# Mutations in a nanobody modelled against an actinomycete tail assembly chaperone

The target is a tail assembly chaperone from Actinomycetes, possibly a single domain of the protein. The binder is a 125-residue nanobody. Nothing here is measured: structures and binding effects alike are computational predictions.

Target sequence: MIEFKVRPEGGELFEVTATTRDILSWEKVTKGASLKQLMENLHTADLYKVAHFAAKRQQLFTGSLQEFEETCDLEFEIEEEGQDPTPSAR

Starting nanobody: QVQLVESGGGSVQAGGSLRLSCAASGRTDSIYSMAWFRQAPGKERENVAVIGLRKRIIYYAESVKGRFTISRDNAKNTVYLQMNSLKPEDTAVYYCAASETDGEVTLRPNEYAYWGQGTQVTVSS

Predicted complex (target, then binder):
């Protein structure tokens, strides 16, 4: 899952968590999106869209995606729930 | 062409603090993100923190979360790493890196086009 800290212009910081279930829900409404592509590429546009989706669902932000992108800073963390059995080269 | 210069490294006791700076010069209008990486002896270089310069997006590695803060001077192409509550395992050469890739926050060292020479941070117990 991805944890976001959202810093709105002139507003108070709030936290929102996009869980794996939330990311999959985002995937269903976003053409061409996948959890694998999100985690492999970490595109800023995708991160903003996922954060916006989660913030709106939890009623922490009510504006459009464009307004969210223009007025908010993001900090994100990727938390692994459980195990990472796959070895990978870096 | 972009040049990166790190400063602020040194030796400190565990629990102490240091602040690293990275000044970018040259064609800095082509840079979309900057990052700190570190490499301890015998280990692979690892991402510490990333900051997007166009869209203000920040990432921290789990090992430094809550202790380190990356920031940017809005008027300058200078990025800082404030390191608090330092531990001996934070001992490493710290590198500043910059990416020209628009729309991406990357954690992989090979996707960064520009690198500084590194600054040593040593944390003694």
């Amino acid at each position: 899952m991805i944890e976001f800290k959202v810093r709105p212009e002139g507003g108070e910081l709030f936290e929102v968590t996009a869980t794996t279930r939330d990311i999959l829900s985002w995937e269903k409404v976003t053409k061409g999106a996948s959890l694998k592509q999100l985690m492999e590429n970490l595109h800023t546009a995708d991160l903003y869209k996922v954060a916006h989706f989660a913030a709106k669902r939890q009623q922490l932000f009510t504006g459009s995606l464009q307004e969210f992108e223009e007025t908010c800073d993001l900090e994100f963390e990727i938390e692994e729930e459980g195990q990472d059995p796959t070895p990978s080269a870096r | 062409q972009v040049q990166l210069v790190e400063s602020g490294g040194g030796s400190v006791q565990a629990g102490g603090s240091l602040r690293l700076s990275c000044a970018a010069s040259g064609r800095t209008d082509s840079i979309y993100s900057m990052a700190w990486f570190r490499q301890a002896p015998g280990k692979e270089r690892e991402n510490v923190a990333v900051i997007g310069l166009r869209k203000r997006i920040i990432y921290y590695a789990e090992s430094v979360k809550g202790r380190f803060t990356i920031s940017r001077d809005n008027a300058k192409n200078t990025v800082y790493l404030q390191m608090n509550s330092l531990k001996p395992e934070d001992t490493a050469v710290y590198y500043c890196a910059a990416s020209e890739t628009d729309g991406e926050v990357t954690l992989r060292p090979n996707e960064y086009a520009y690198w500084g020479q590194g600054t040593q941070v040593t944390v003694s117990s």

The target site comprises a helix-and-loop region (Glu40 to Thr44, Leu47 and Tyr48), the helical Glu69 and Glu70, and strand residues Glu3 and Cys72 to Glu79. Numbering is sequential along each chain and follows no antibody scheme. Each variant is built on the running best, initially the starting nanobody, which has no reliably modelled binding position.

## Arg56 to Asn and Gly103 to Ile

With Arg56 to Asn in CDR2 and Gly103 to Ile in CDR3, the target is predicted to be engaged less well than by the running best. One mutation removes a positive charge and the other adds bulk, but neither design docks reliably, so contacts cannot explain the loss. Both are dropped.

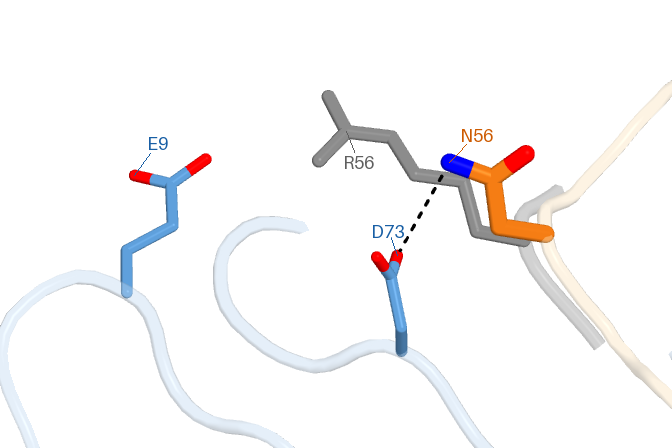
Nanobody Arg56 to Asn near target Glu9 and Asp73, with the old side chain gray, the new one orange and target residues blue. In every panel, a dashed line is a polar contact in that particular model; only those that persist from model to model count as bonds in the text.

## Gly103 to Leu

The predicted binding outcome for Gly103 to Leu, compared with the running best, is a loss. The nanobody still has no settled position. A large side chain may crowd or restrict this part of CDR3, and glycine stays.

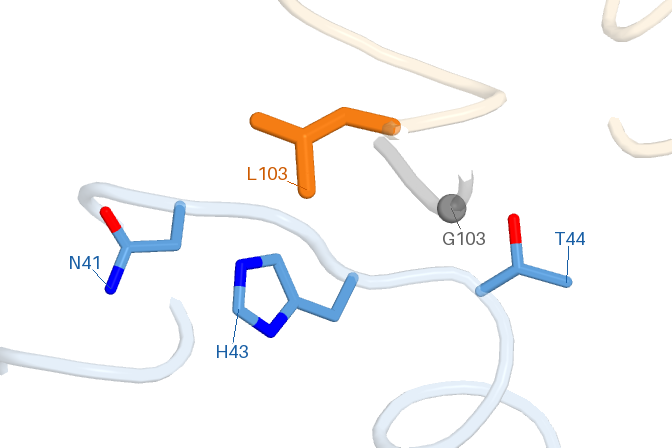
Gly103 to Leu, with target Asn41, His43 and Thr44.

## Glu104 to Arg

Glu104 to Arg, in CDR3, makes predicted binding stronger, and the mutation is kept. A well-defined complex now appears, in which Arg104 hydrogen-bonds to the backbone of target Asn41 and lies against Asn41 and His43. Arginine offers reach and hydrogen-bond donors that glutamate lacks. Reversing the charge may also ease the approach to an acidic surface.

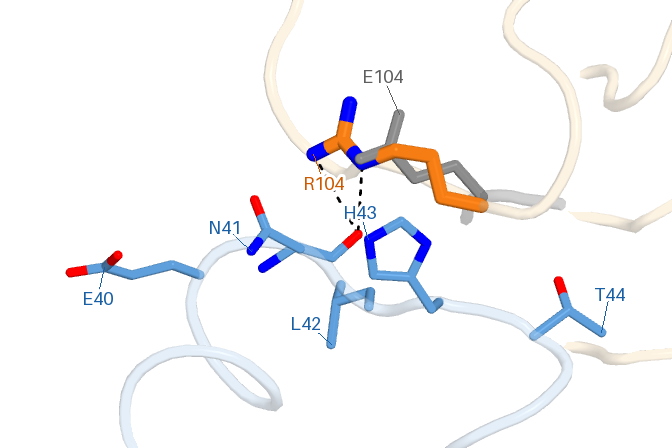
Glu104 to Arg, with target Glu40 through Thr44.

## Lys55 to Ser, Arg56 to Lys and Tyr59 to Phe

As a result of Lys55 to Ser, Arg56 to Lys and Tyr59 to Phe, all in CDR2, predicted affinity decreases. In the running best, Lys55 rests on target Thr44 and Tyr48, and Tyr59 on Phe76. Arg56 forms a salt bridge with Asp73, and its backbone bonds to Tyr48 and Leu74. The variant loses its defined position and is discarded, with no one mutation identifiable as the cause.

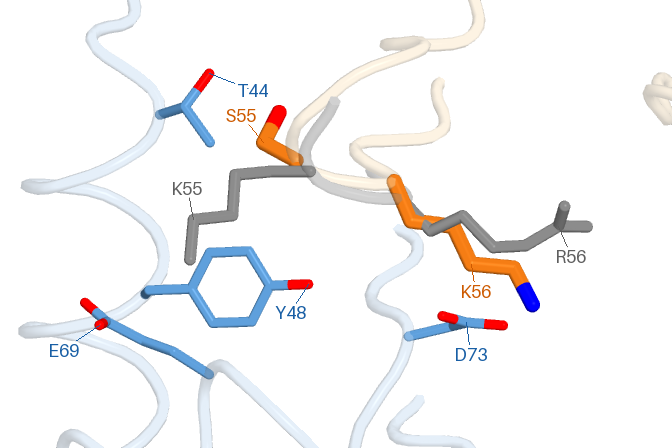
Arg56 to Lys and Lys55 to Ser, laid onto the earlier design's pose, with target Thr44, Tyr48, Glu69 and Asp73.

## Lys55 to Asp and Arg104 to Ile

With Lys55 to Asp and Arg104 to Ile, modelled engagement is far worse than for the running best, and both are dropped. Docking becomes uncertain. Isoleucine cannot donate a side-chain hydrogen bond to target Asn41, and aspartate puts a negative charge where Lys55 meets Thr44 and Tyr48. Either change, or the combined loss of positive charge, could be responsible.

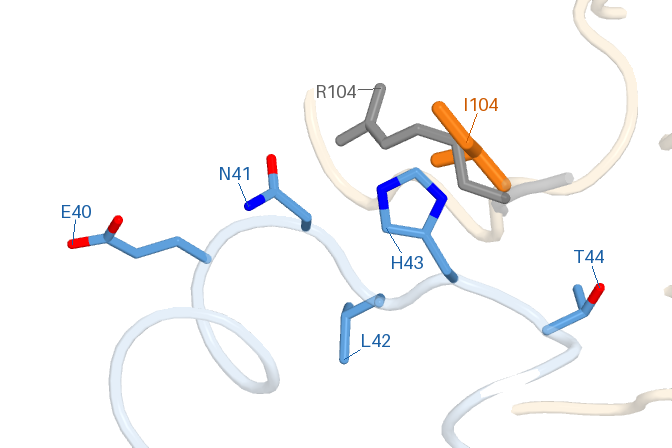
Arg104 to Ile, with target Glu40 through Thr44.

## Arg56 to Lys, Tyr59 to Phe and Asn110 to Glu

For Arg56 to Lys, Tyr59 to Phe and Asn110 to Glu, the predicted outcome is roughly even, and the running best stands. Lys56 retains the backbone bond to target Leu74 but loses the Asp73 salt bridge and the bond to Tyr48. Phe59 extends its packing from Phe76 to Glu77 and Ile78, while CDR3 position 110 makes no lasting contact either way.

Elsewhere, nanobody Lys55 gains a bond to the target Glu69 backbone, and nanobody Glu62 sits near the like-charged Glu79. Gains and losses may cancel.

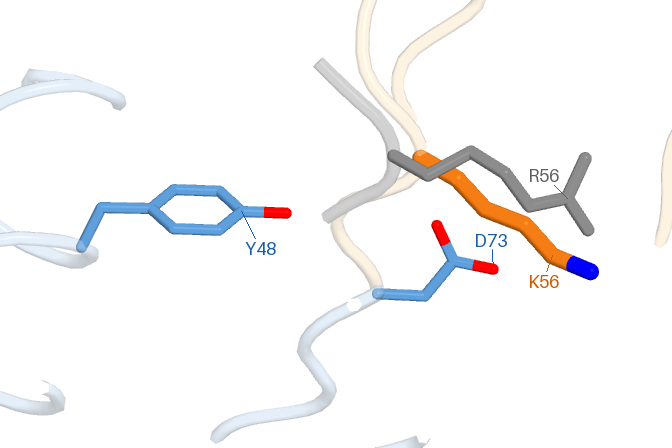
Arg56 to Lys, with target Tyr48 and Asp73.

## Gly103 to Thr

Gly103 to Thr makes computed binding weaker and is not kept. The backbone at 103 still bonds to target His43 and Thr44, and Lys55 gains a bond to Glu69. However, hydrogen bonds from nanobody Tyr32, Arg56 and Arg104 to target Thr44, Tyr48 and Asn41, respectively, disappear. The branched side chain may shift the surrounding loops.

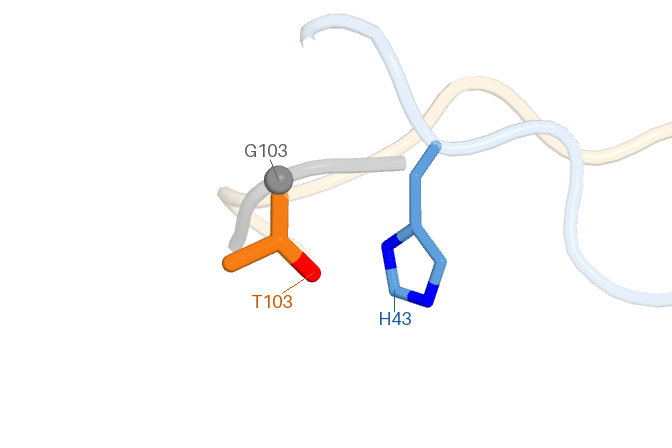
Gly103 to Thr, with target His43.

## Arg56 to Lys and Asp102 to Glu

After Arg56 to Lys and Asp102 to Glu, predicted affinity roughly holds, and neither is adopted. Lysine again touches target Asp73 without a salt bridge and loses the Tyr48 bond. Position 102 in CDR3 has no persistent contact as either acid. A new hydrogen bond from nanobody Arg104 to the target Glu40 backbone may compensate.

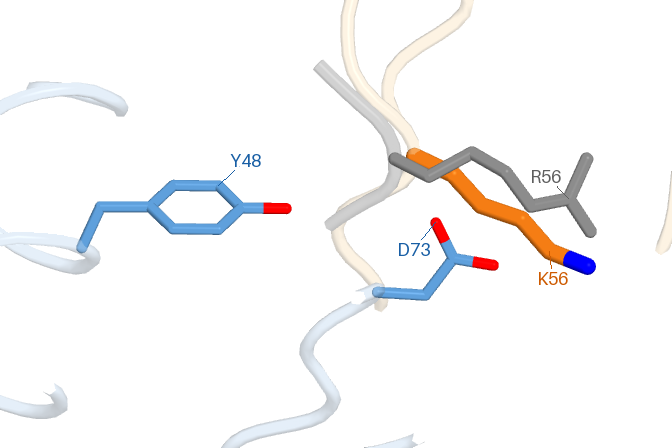
Arg56 to Lys, with target Tyr48 and Asp73.

## Ile58 to Arg

With Ile58 to Arg in CDR2, the target is predicted to be engaged better, and this variant becomes the running best. The backbone at 58 stays paired with target Leu74 and Phe76, while the side chain trades packing on Glu75 for a salt bridge with Asp73. Nanobody Arg56 also gains a salt bridge with Glu9 and a bond to the Glu70 backbone. Better charge pairing plausibly explains the gain in this background.

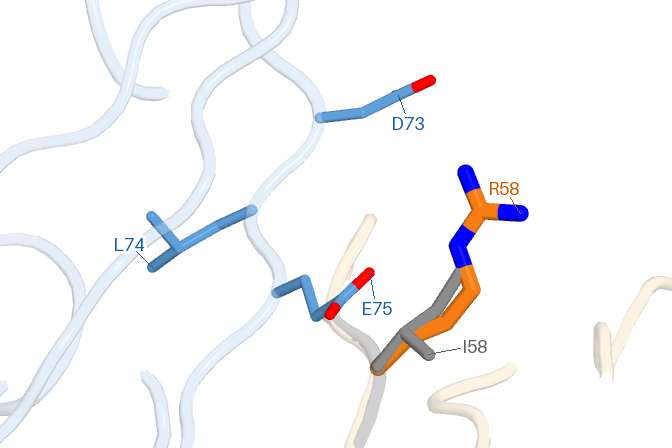
Ile58 to Arg, with target Asp73, Leu74 and Glu75.

## Arg56 to Lys

The computed outcome for Arg56 to Lys alone is a loss, so arginine stays. Lysine preserves the backbone bonds to target Tyr48 and Leu74. It gives up salt bridges with Glu9 and Asp73, the bond to Glu70, and packing on Thr71 and Cys72. Arginine's broad guanidinium group can serve several partners at once. It now has more of them, which may explain why lysine costs more here than in the roughly neutral combinations.

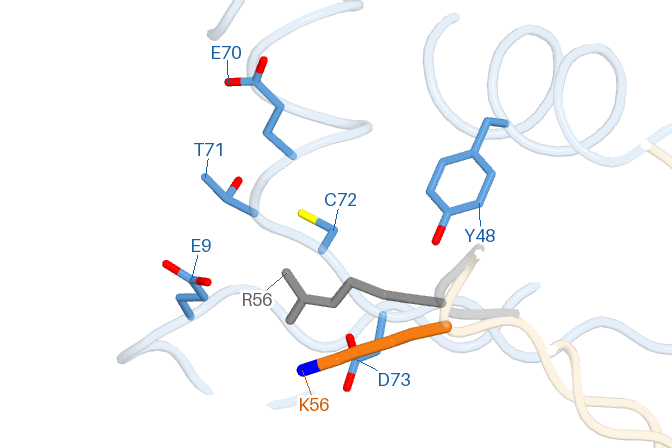
Arg56 to Lys, with target Glu9, Tyr48 and Glu70 through Asp73.

## Gly52 to Ile and Tyr59 to Phe

Gly52 to Ile with Tyr59 to Phe makes modelled binding stronger, and both CDR2 mutations are carried forward. Ile52 reaches target Thr44, where glycine has no steady contact, and Phe59 again spreads across Phe76, Glu77 and Ile78. Nanobody Lys55 leaves Thr44, Ile57 shifts from Leu47 toward Tyr48, and Arg58 moves from Asp73 to Glu75. Added nonpolar packing may help, although the two contributions cannot be separated.

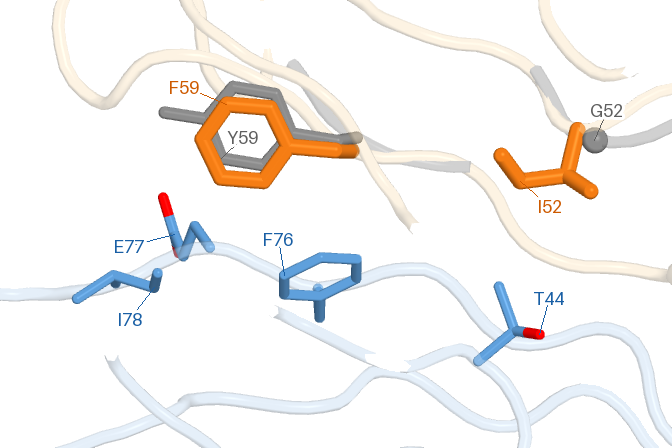
Tyr59 to Phe and Gly52 to Ile, with target Thr44, Phe76, Glu77 and Ile78.

## Leu53 to Ser, Lys55 to Ser and Arg58 to Ile

As a result of Leu53 to Ser, Lys55 to Ser and Arg58 to Ile, predicted affinity increases, and all three CDR2 mutations are kept. Position 53 has no stable contact before or after, and Ser55 gives up lysine's packing on target Tyr48. Ile58 retains the backbone pairing and Glu75 packing, without arginine's salt bridge to that residue.

Nanobody Arg56 gains a bond to the Glu69 backbone but loses contact with Glu9, Tyr48 and Thr71. These contacts do not readily explain the gain, though evidently neither 55 nor 58 has to be positive in this background.

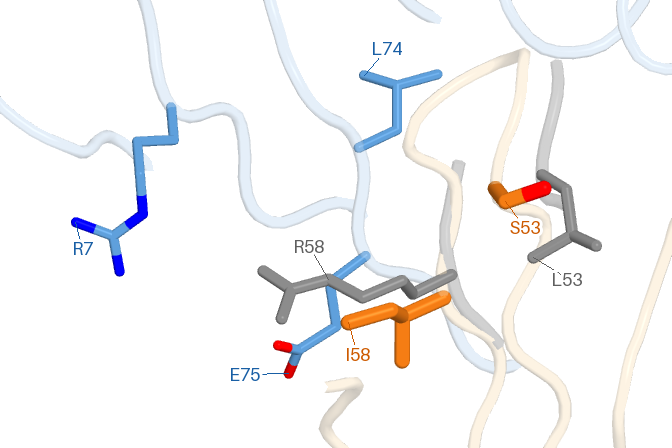
Arg58 to Ile and Leu53 to Ser, with target Arg7, Leu74 and Glu75.

## Arg56 to Met

With Arg56 to Met, predicted engagement is far worse than for the running best. The variant no longer docks reliably and is dropped. Methionine is long and flexible, but it can reproduce neither the salt bridge with target Asp73 nor the side-chain bond to Glu69. Arginine's polar tip therefore seems to matter more than its length.

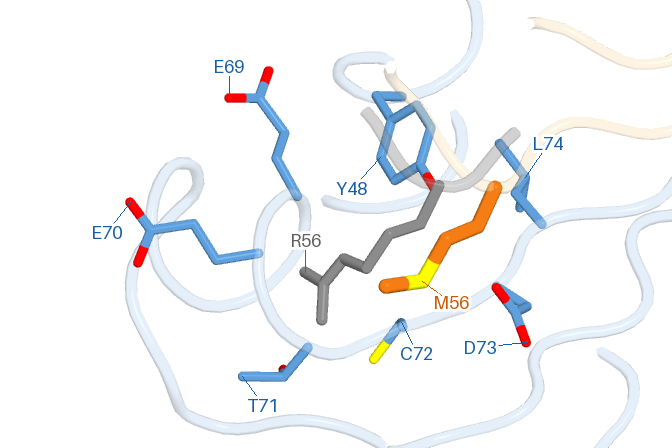
Arg56 to Met, with target Tyr48 and Glu69 through Leu74.

## Ile58 to Val, Phe59 to Asp and Arg104 to Gly

The predicted outcome for Ile58 to Val, Phe59 to Asp and Arg104 to Gly is a large loss, and none is kept. No dependable complex forms. Valine shortens the side chain on target Glu75, aspartate replaces an aromatic ring with a negative charge beside Glu77, and glycine removes the side chain that meets Asn41 and His43. Their individual costs are unresolved.

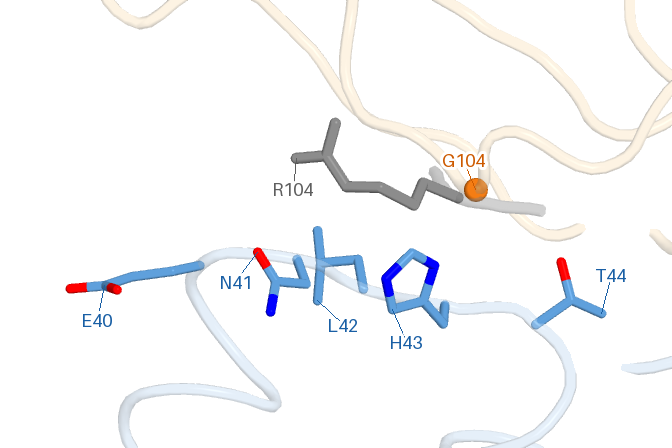
Arg104 to Gly, with target Glu40 through Thr44.

## Leu107 to Met

Leu107 to Met, in CDR3, makes computed binding much weaker, so leucine stays. Methionine still touches target Leu42, but nanobody Val105 stops packing against that residue. Branched leucine may hold this small hydrophobic cluster together better, although so modest a contact change only partly explains so large a loss.

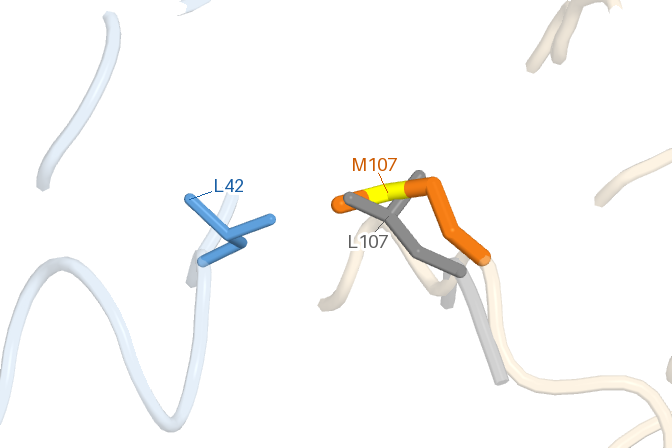
Leu107 to Met, with target Leu42.

## Ile57 to Thr

As a result of Ile57 to Thr in CDR2, predicted affinity decreases sharply, and the mutation is dropped. Isoleucine touches target Thr44, Tyr48 and Phe76, spanning the helical region and the strand. The smaller, more polar threonine reaches only Phe76, probably leaving the space between them poorly filled.

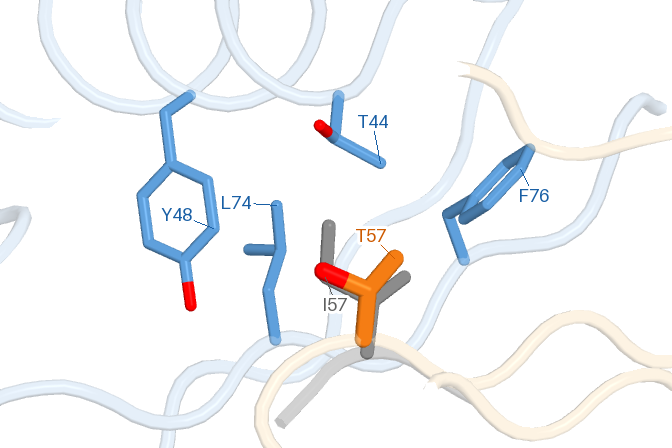
Ile57 to Thr, with target Thr44, Tyr48, Leu74 and Phe76.

## Gly103 to Ser

With Gly103 to Ser, the target is predicted to be engaged about as well as by the running best, which is retained. The backbone bonds to target Thr44 persist, and serine adds no contact. Its small side chain seems to fit where threonine and leucine, in earlier backgrounds, do not.

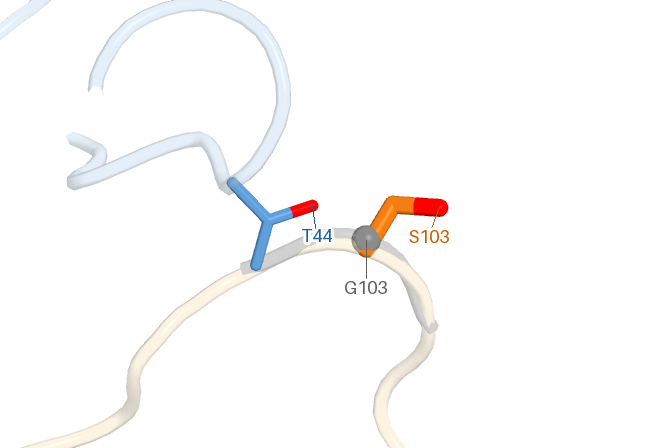
Gly103 to Ser, with target Thr44.

## The final design

The best design overall is the variant that introduces Ser53 and Ser55 and restores Ile58. It also carries Ile52, Phe59 and Arg104. It has a confidently modelled interface and is predicted to bind far better than the starting nanobody.

Final sequence: QVQLVESGGGSVQAGGSLRLSCAASGRTDSIYSMAWFRQAPGKERENVAVIISRSRIIFYAESVKGRFTISRDNAKNTVYLQMNSLKPEDTAVYYCAASETDGRVTLRPNEYAYWGQGTQVTVSS

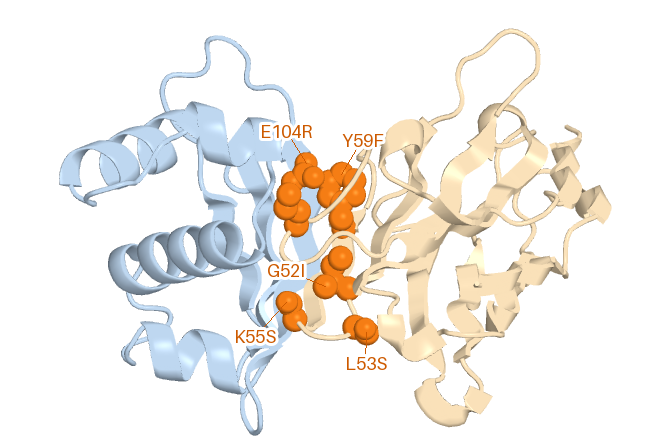
The final complex, with the target pale blue, the nanobody pale orange and side chains that differ from the start as orange spheres.

## What the predictions favor

The predictions favor a binder whose backbone pairs with the target strand at Leu74 and Phe76, here through residues 56, 58 and 60. Along that stretch they favor arginine at 56 for target Asp73, isoleucine at 57 between Thr44, Tyr48 and Phe76, and an aromatic ring at 59. Either isoleucine or arginine can serve at 58. Framework Lys65 adds a salt bridge with target Glu77.

Against target Asn41 to Thr44, they favor glycine or serine at 103, arginine at 104, and Val105 with Leu107 around Leu42. CDR1 Tyr32 contributes a hydrogen bond to target Thr44.

They disfavor bulk at 103, an uncharged residue at 56, a smaller polar residue at 57, glutamate at 104 and methionine at 107. Positive charge appears most useful where it has specific partners, and even conservative substitutions can be costly when they disturb the surrounding contacts.